The starting design was a nanobody that laid its CDR3 loop across a helical surface of tubulin-specific chaperone A from Trichomonas vaginalis. All structures and changes in binding described here were computed predictions, not measurements.

Target sequence: MDAKVARQLKINLGAVKRLIKEKASYEQEAKEAADNVQNTTQEPGTYEYKKLVELREEAEAMIKDCERRLKDFVGKLQASLNEANGFPDDPNVIEAKQVLESIK

Starting nanobody: QVQLQESGGGLVQAGGSLRLSCAASGSTSSIGAMGWYRQAPGKEREFVAGINIRGIAKYADSVKGRFTISRDNAKNTVYLQMNSLKPEDTAVYYCAVSLLRLFLSVGVPEDLYDYWGQGTQVTVSS

Folding the sequences together gives this model.
């Protein structure tokens, strides 16, 4: 496999794997923040209530950011896979296919 | 880009104390979680303590009650106060920062720490 193609495949695969983990971290954060809003005894409109909502909204915004970046790198990873055509036994090719399948 | 510099390591007798510091410089506005890891010769690097942007901390079981992590967001610095040191605490201590901005969660996977210091040696003699 051409060295530039192999390097780019590894870079794009790493970016996708990282973004999946980042998104999961923010999803857990958003769930915890949403639970805090639901369970609070503070009235809507108070400073304390508004802070809980802001934390939920921040986590939700970070999920959307991860989704946007993930879509971009999924496209780059698919392109790198196409350039690695003819090397089906390469470990990064195998893992890239598995990762892309897992996020359908 | 973030650069990390640890300080405060050294040689100490068992039962003694050390305070590690790690100052972040460069593009520090995006720093979220900060943490400490350690690696003894011939062993895998292991988690010691982590602290999120709001100051909520998590510790490895082996150091709970003896170590305290804290941070100063104005100075972009994380600290590790190590008390009641044991020979088993002998290791190179690394600080690490993550760009994940978690306000409630503390557990950042090791591979999501984006920047690592060069390490500072802590040696605890019996």

Residues are numbered sequentially along each chain, without an antibody numbering scheme. At the centre of the site, target Glu29 formed hydrogen bonds with the backbone of binder Phe103, Leu104 and Ser105, while target Tyr26 bonded to the backbone of binder Arg101. Around them, the binder's Leu100, Leu102, Phe103 and Leu104 covered a patch comprising target Glu22, Tyr26, Glu29, Glu32, Ala33 and Leu55. Farther along the loop, Asp111 and Asp114 formed salt bridges with target Lys21 and Arg18, respectively, and Leu112 rested against target Arg18, Lys21 and Glu22.

The first mutant combined p.Ser105Val and p.Gly107Ser, and it came out far ahead of the starting design in the prediction. Binder Val105 gave up the serine's side-chain hydrogen bond to target Glu29 but kept the backbone bond and packed against target Gln28 and Glu29. Binder Leu102 also gained contact with target Ser25, while position 107 had no lasting contact before or after. Better packing was a plausible explanation, although neither mutation was tested alone. This mutant became the current lead.

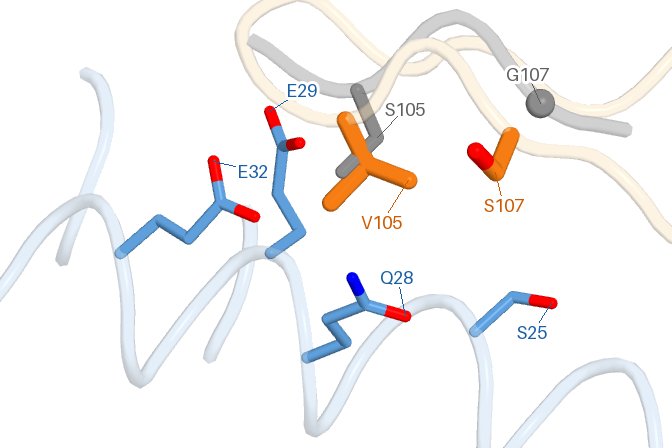
The p.Ser105Val and p.Gly107Ser mutations near target Ser25, Gln28, Glu29 and Glu32, with old side chains gray, new ones orange and target residues blue. Here and below, any dashes link polar atoms that lie close in one sampled model; the description keeps to bonds found in a majority of the models.

Adding p.Leu100Arg, p.Arg101Lys and p.Phe103His was expected to enhance affinity. Binder Arg100 traded the leucine's packing against target Glu22 and Tyr26 for a salt bridge to Glu22, while approaching the like charges of target Arg18 and Arg69. Binder Lys101 kept its backbone bond and now lay against target Glu58 and Met62. Binder His103 preserved the phenylalanine's contacts and added a hydrogen bond to target Glu58. The gain could not be apportioned, and all three mutations were carried forward.

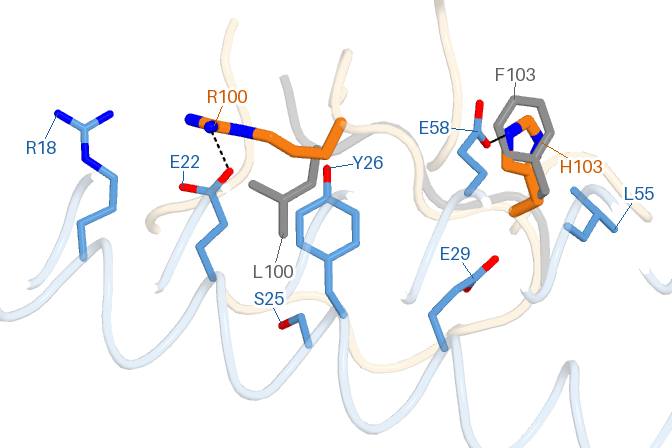
The p.Leu100Arg and p.Phe103His mutations among target Arg18, Glu22, Tyr26, Glu29, Leu55 and Glu58.

With p.Lys101Arg and p.Val105Ser, the prediction put the mutant far behind the current lead. It could not be placed reliably on the target. Both residues had been accommodated in the starting design, so the altered loop may have come to depend on the packing of its Lys101, its Val105 or both.

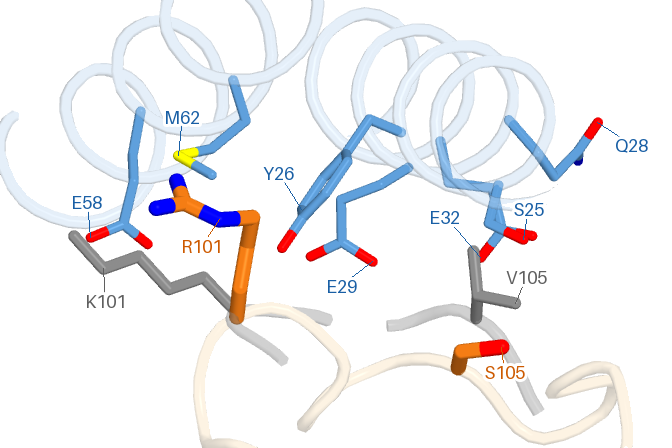
The p.Lys101Arg and p.Val105Ser mutations overlaid on the lead's pose, with target Tyr26, Gln28, Glu29, Glu58 and Met62.

The single mutation p.Leu104Asn was expected to reduce affinity greatly. Binder Leu104 had covered target Glu29, Glu32 and Ala33, whereas the asparagine mutant had no well-defined binding mode. Alanine and the methylene groups of glutamate can form a nonpolar shelf even on an acidic helix, and a polar amide probably suited that shelf poorly.

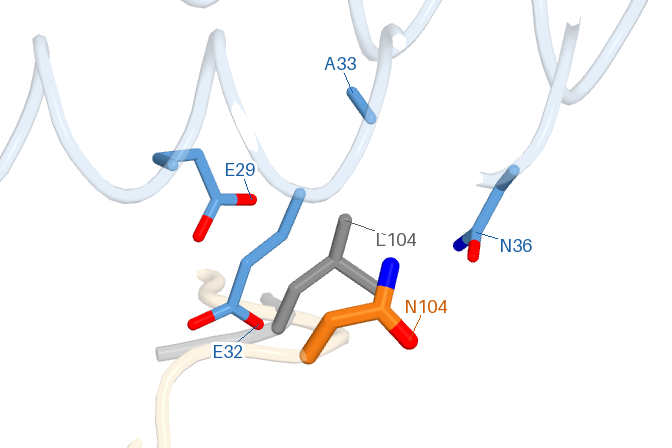
The p.Leu104Asn mutation superimposed on the lead's pose beside target Glu29, Glu32, Ala33 and Asn36.

A mutant carrying p.Pro109Gly and p.Leu112Arg came out far behind in the prediction. In the current lead, Pro109 touched target Lys21 and Leu112 touched target Glu22, but the new contacts could not be assigned. Glycine may have loosened the loop, or arginine may have been repelled by target Arg18 and Lys21.

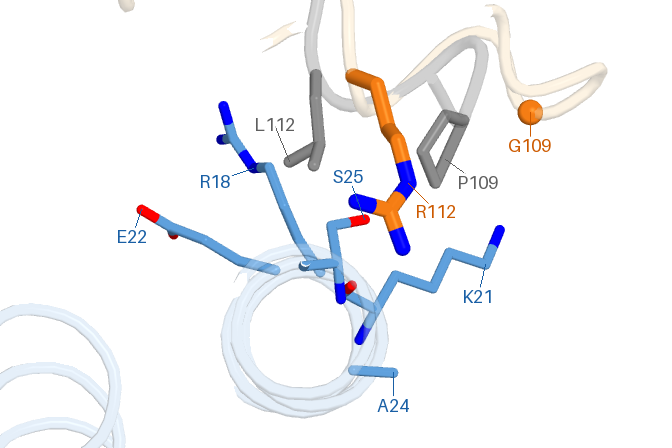
The p.Pro109Gly and p.Leu112Arg mutations laid onto the lead's pose near target Arg18, Lys21 and Glu22.

Together, p.Arg100Asn and p.Val105Asn were expected to reduce affinity sharply. They replaced the binder side chains that had paired with target Glu22 and packed against target Gln28 and Glu29, and no dependable complex emerged. Asparagine might have lacked the reach for the first role or the nonpolar surface for the second.

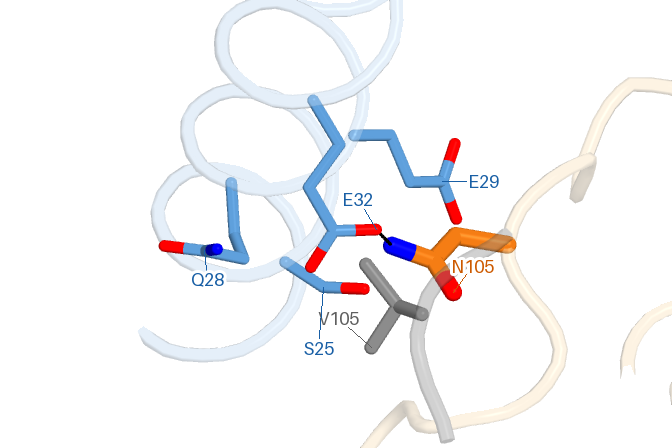
The p.Val105Asn mutation with target Ser25, Gln28, Glu29 and Glu32.

The pair p.Leu104Val and p.Leu112Ile fell far behind the current lead in the prediction. The binder's leucines had met the target's Ala33 shelf and Glu22, respectively, and the mutant's orientation was uncertain. Both replacements remained hydrophobic but branched closer to the backbone, which suggested that shape or reach mattered at one or both positions.

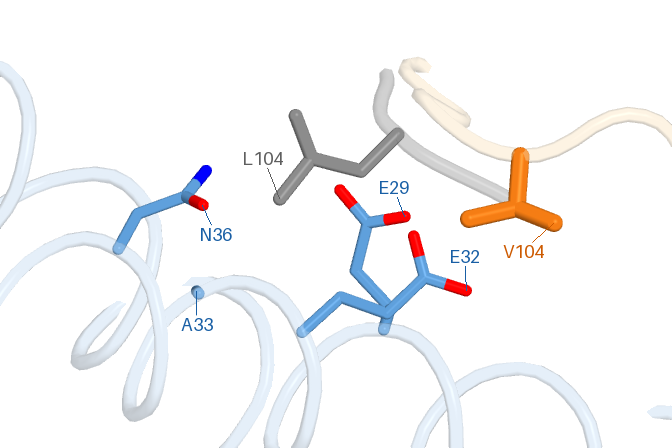
The p.Leu104Val mutation overlaid on the lead's pose, with target Glu29, Glu32, Ala33 and Asn36.

On its own, p.Leu104Phe came out about level in the prediction. The ring kept the leucine's contacts and extended to target Asn36 and Leu55. Elsewhere, binder Arg100 gained contact with target Tyr26, and binder Leu112 with target Lys21. However, binder Lys101 lost its backbone bond to target Tyr26 and its packing against target Glu58 and Met62. These gains and losses may have cancelled, and the current lead kept its leucine.

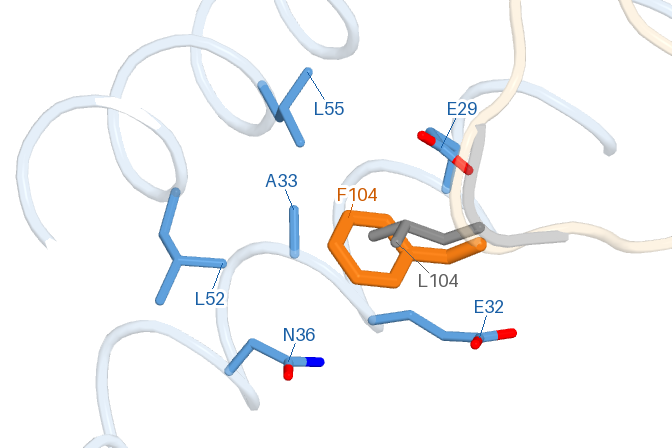
The p.Leu104Phe mutation among target Glu29, Glu32, Ala33, Asn36, Leu52 and Leu55.

Combining p.Lys101Asn with p.Leu112Val was expected to cause a large reduction in affinity. Binder Lys101 had stretched along target Glu58 and Met62, and binder Leu112 had reached target Glu22. Both replacements were shorter and may have fallen short of those partners, although the modelled complex was too uncertain to show this.

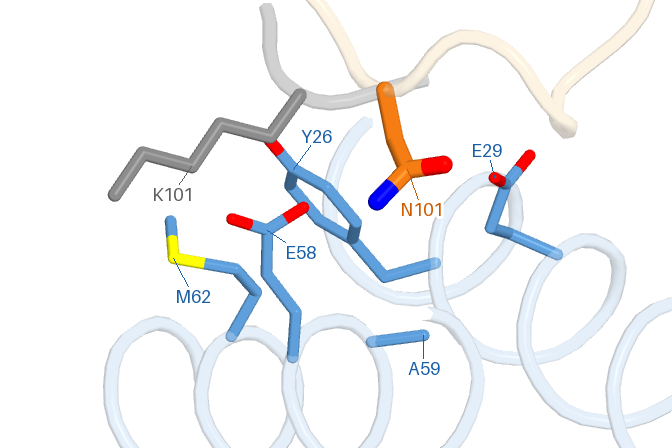
The p.Lys101Asn mutation placed on the lead's pose near target Tyr26, Glu58 and Met62.

The p.Arg100Lys mutant came out ahead in the prediction. Binder Arg100 had formed a salt bridge with target Glu22 while lying close to target Arg18 and Arg69. Lysine simply packed against Glu22, with neither the bridge nor those close approaches in this model. Relief of repulsion may therefore have been worth more than the ion pair. The mutant became the current lead.

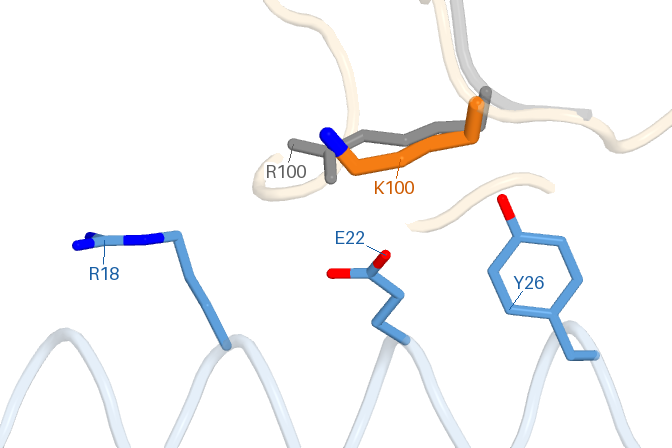
The p.Arg100Lys mutation beside target Arg18, Glu22 and Tyr26.

Next, p.Lys100Arg with p.Leu112Ser was expected to reduce affinity substantially. Both original side chains had leaned on target Glu22, and the mutant found no clear seat. The return to arginine undid a predicted gain, but an earlier lead had accommodated that residue, so exchanging binder Leu112 for a small polar residue probably added to the loss.

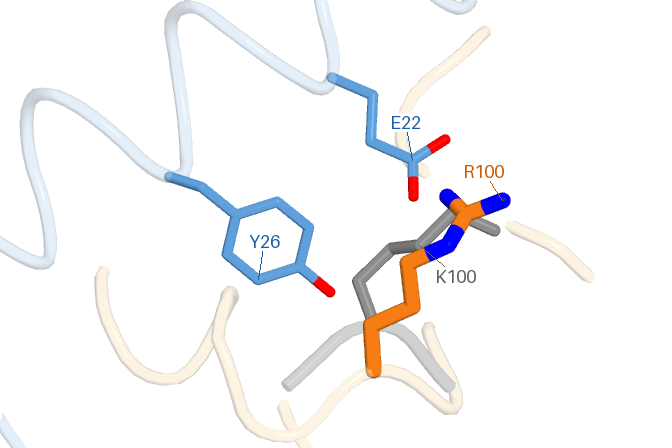
The p.Lys100Arg mutation superimposed on the lead's pose, with target Glu22 and Tyr26.

For p.Lys101Arg and p.Asp111Asn, the prediction left the mutant far behind. Binder Lys101 had packed against target Tyr26, Glu58 and Met62, and binder Asp111 had formed a salt bridge with target Lys21. No trustworthy new contacts emerged. Asparagine resembles aspartate in size but lacks its charge, making the lost bridge one possible cause and arginine's bulkier tip another.

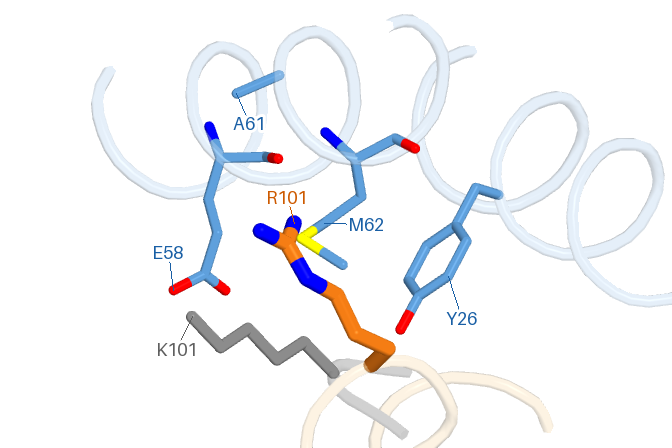
The p.Lys101Arg mutation laid onto the lead's pose beside target Tyr26, Glu58, Ala61 and Met62.

Introducing p.Lys100Ser and p.Leu102Tyr was expected to reduce affinity steeply. Binder Lys100 had reached target Glu22, and binder Leu102 had nestled among target Ser25, Tyr26 and Glu29. The mutant's placement was unresolved, but serine may have been too short for the first site, or tyrosine too large for the second.

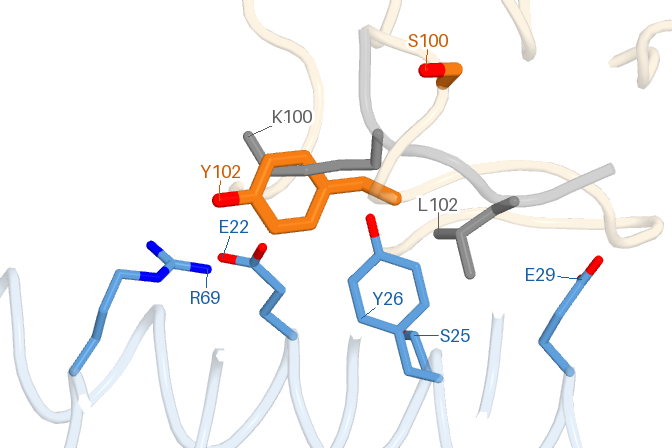
The p.Lys100Ser and p.Leu102Tyr mutations overlaid on the lead's pose, with target Glu22, Ser25, Tyr26, Glu29 and Arg69.

A mutant joining p.Gly32Asn, in CDR1, to p.Leu104Phe came out ahead in the prediction. Binder Phe104 retained the leucine's contacts, which in this lead included target Leu55, and added target Asn36. This time binder Lys101 held its contacts and gained a salt bridge to target Glu58. Binder position 32 made no persistent contact as either residue. Since phenylalanine alone had made little difference alongside binder Arg100, the benefit might have depended on Lys100 or on an indirect effect of Asn32, and the contacts did not settle which. Both mutations entered the current lead.

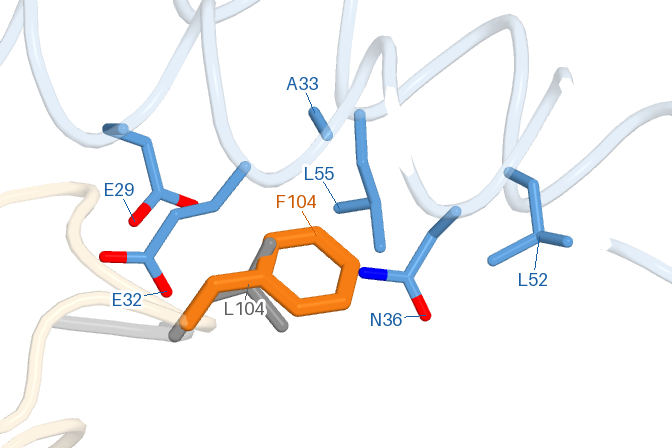
The p.Leu104Phe mutation with target Glu29, Glu32, Ala33, Asn36, Leu52 and Leu55.

The combination of p.Leu102Glu and p.Asp111Leu was expected to reduce affinity greatly. It put an acid where the binder had packed against target Glu29 and removed the acid that had paired with target Lys21. Either change in charge could have explained why no convincing arrangement was found.

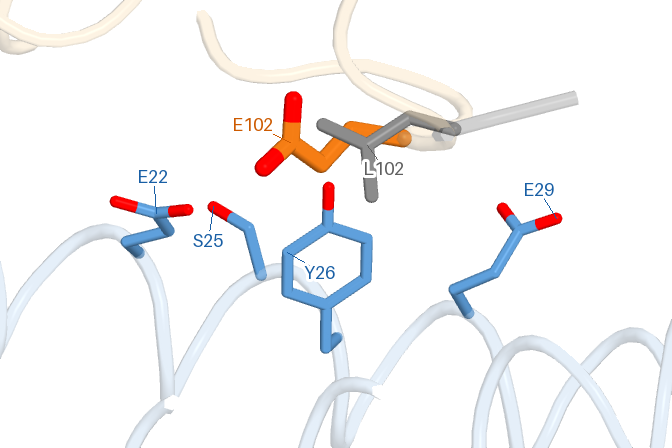
The p.Leu102Glu mutation placed on the lead's pose among target Glu22, Ser25, Tyr26 and Glu29.

Tested alone, p.Asp111Trp came out far behind in the prediction. The aspartate had both touched target Lys21 and balanced its charge, while the tryptophan mutant had no reliable fit. This established that the prediction was sensitive to binder position 111, though it did not separate lost charge from added bulk.

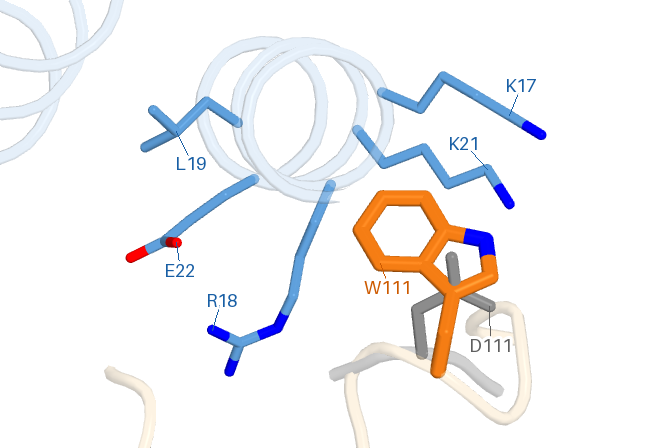
The p.Asp111Trp mutation superimposed on the lead's pose near target Lys17, Arg18, Lys21 and Glu22.

With p.Pro109Val, p.Asp111Ile and p.Leu112Met, affinity was expected to be much reduced. The original binder residues had gripped target Lys21 and Glu22, and the contacts of their replacements remained undetermined. As in every other mutant at binder position 111, the negative charge was gone, a plausible cause that could not be separated from the neighbouring mutations.

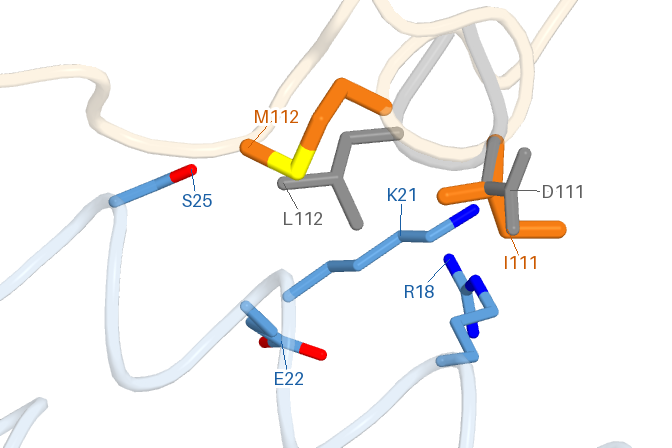
The p.Asp111Ile and p.Leu112Met mutations laid onto the lead's pose, with target Arg18, Lys21, Glu22 and Ser25.

The best design overall carried p.Gly32Asn, p.Leu100Lys, p.Arg101Lys, p.Phe103His, p.Leu104Phe, p.Ser105Val and p.Gly107Ser. It came out far ahead of the starting design in the prediction, and its interface was modelled with confidence.

Final nanobody: QVQLQESGGGLVQAGGSLRLSCAASGSTSSINAMGWYRQAPGKEREFVAGINIRGIAKYADSVKGRFTISRDNAKNTVYLQMNSLKPEDTAVYYCAVSLKKLHFVVSVPEDLYDYWGQGTQVTVSS

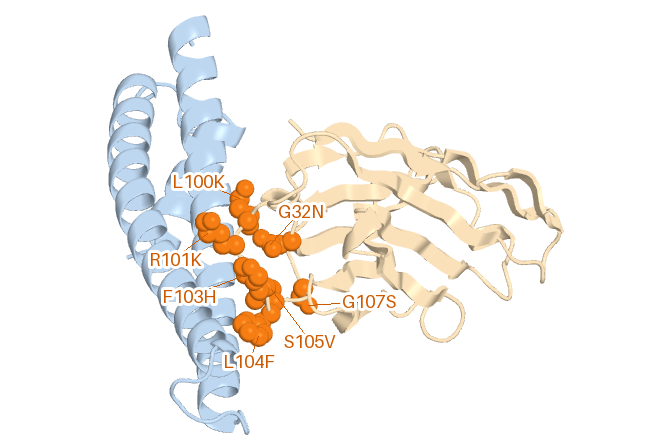
The whole final complex, with the target pale blue, the binder pale orange and side chains that differ from the start as orange spheres.

Against this target, the predictions favored a CDR3 whose backbone bonded to target Tyr26 through position 101 and to target Glu29 through positions 103 to 105. Lysine was preferred at binder position 100, against target Glu22, although in the final model it too lay near target Arg18. The favored loop continued with Lys101 along target Glu58 and Met62, Leu102 among target Ser25, Tyr26 and Glu29, and a ring at 103 against target Leu55. It needed a sizeable nonpolar residue, leucine or phenylalanine, at 104 over target Ala33, and did well with Val105 beside target Gln28. At the basic end of the site, binder Pro109 and an acidic Asp111 engaged target Lys21, while binder Leu112 covered target Glu22.

The changes most clearly disfavored by the predictions were a small polar residue at binder position 104 and a bulky neutral one at 111, since each was tested alone. Evidence from combined mutations also argued, less firmly, against short polar residues at 100, 101 or 105, tyrosine or glutamate at 102, and replacing the binder's Pro109 or Leu112, even with chemically similar residues.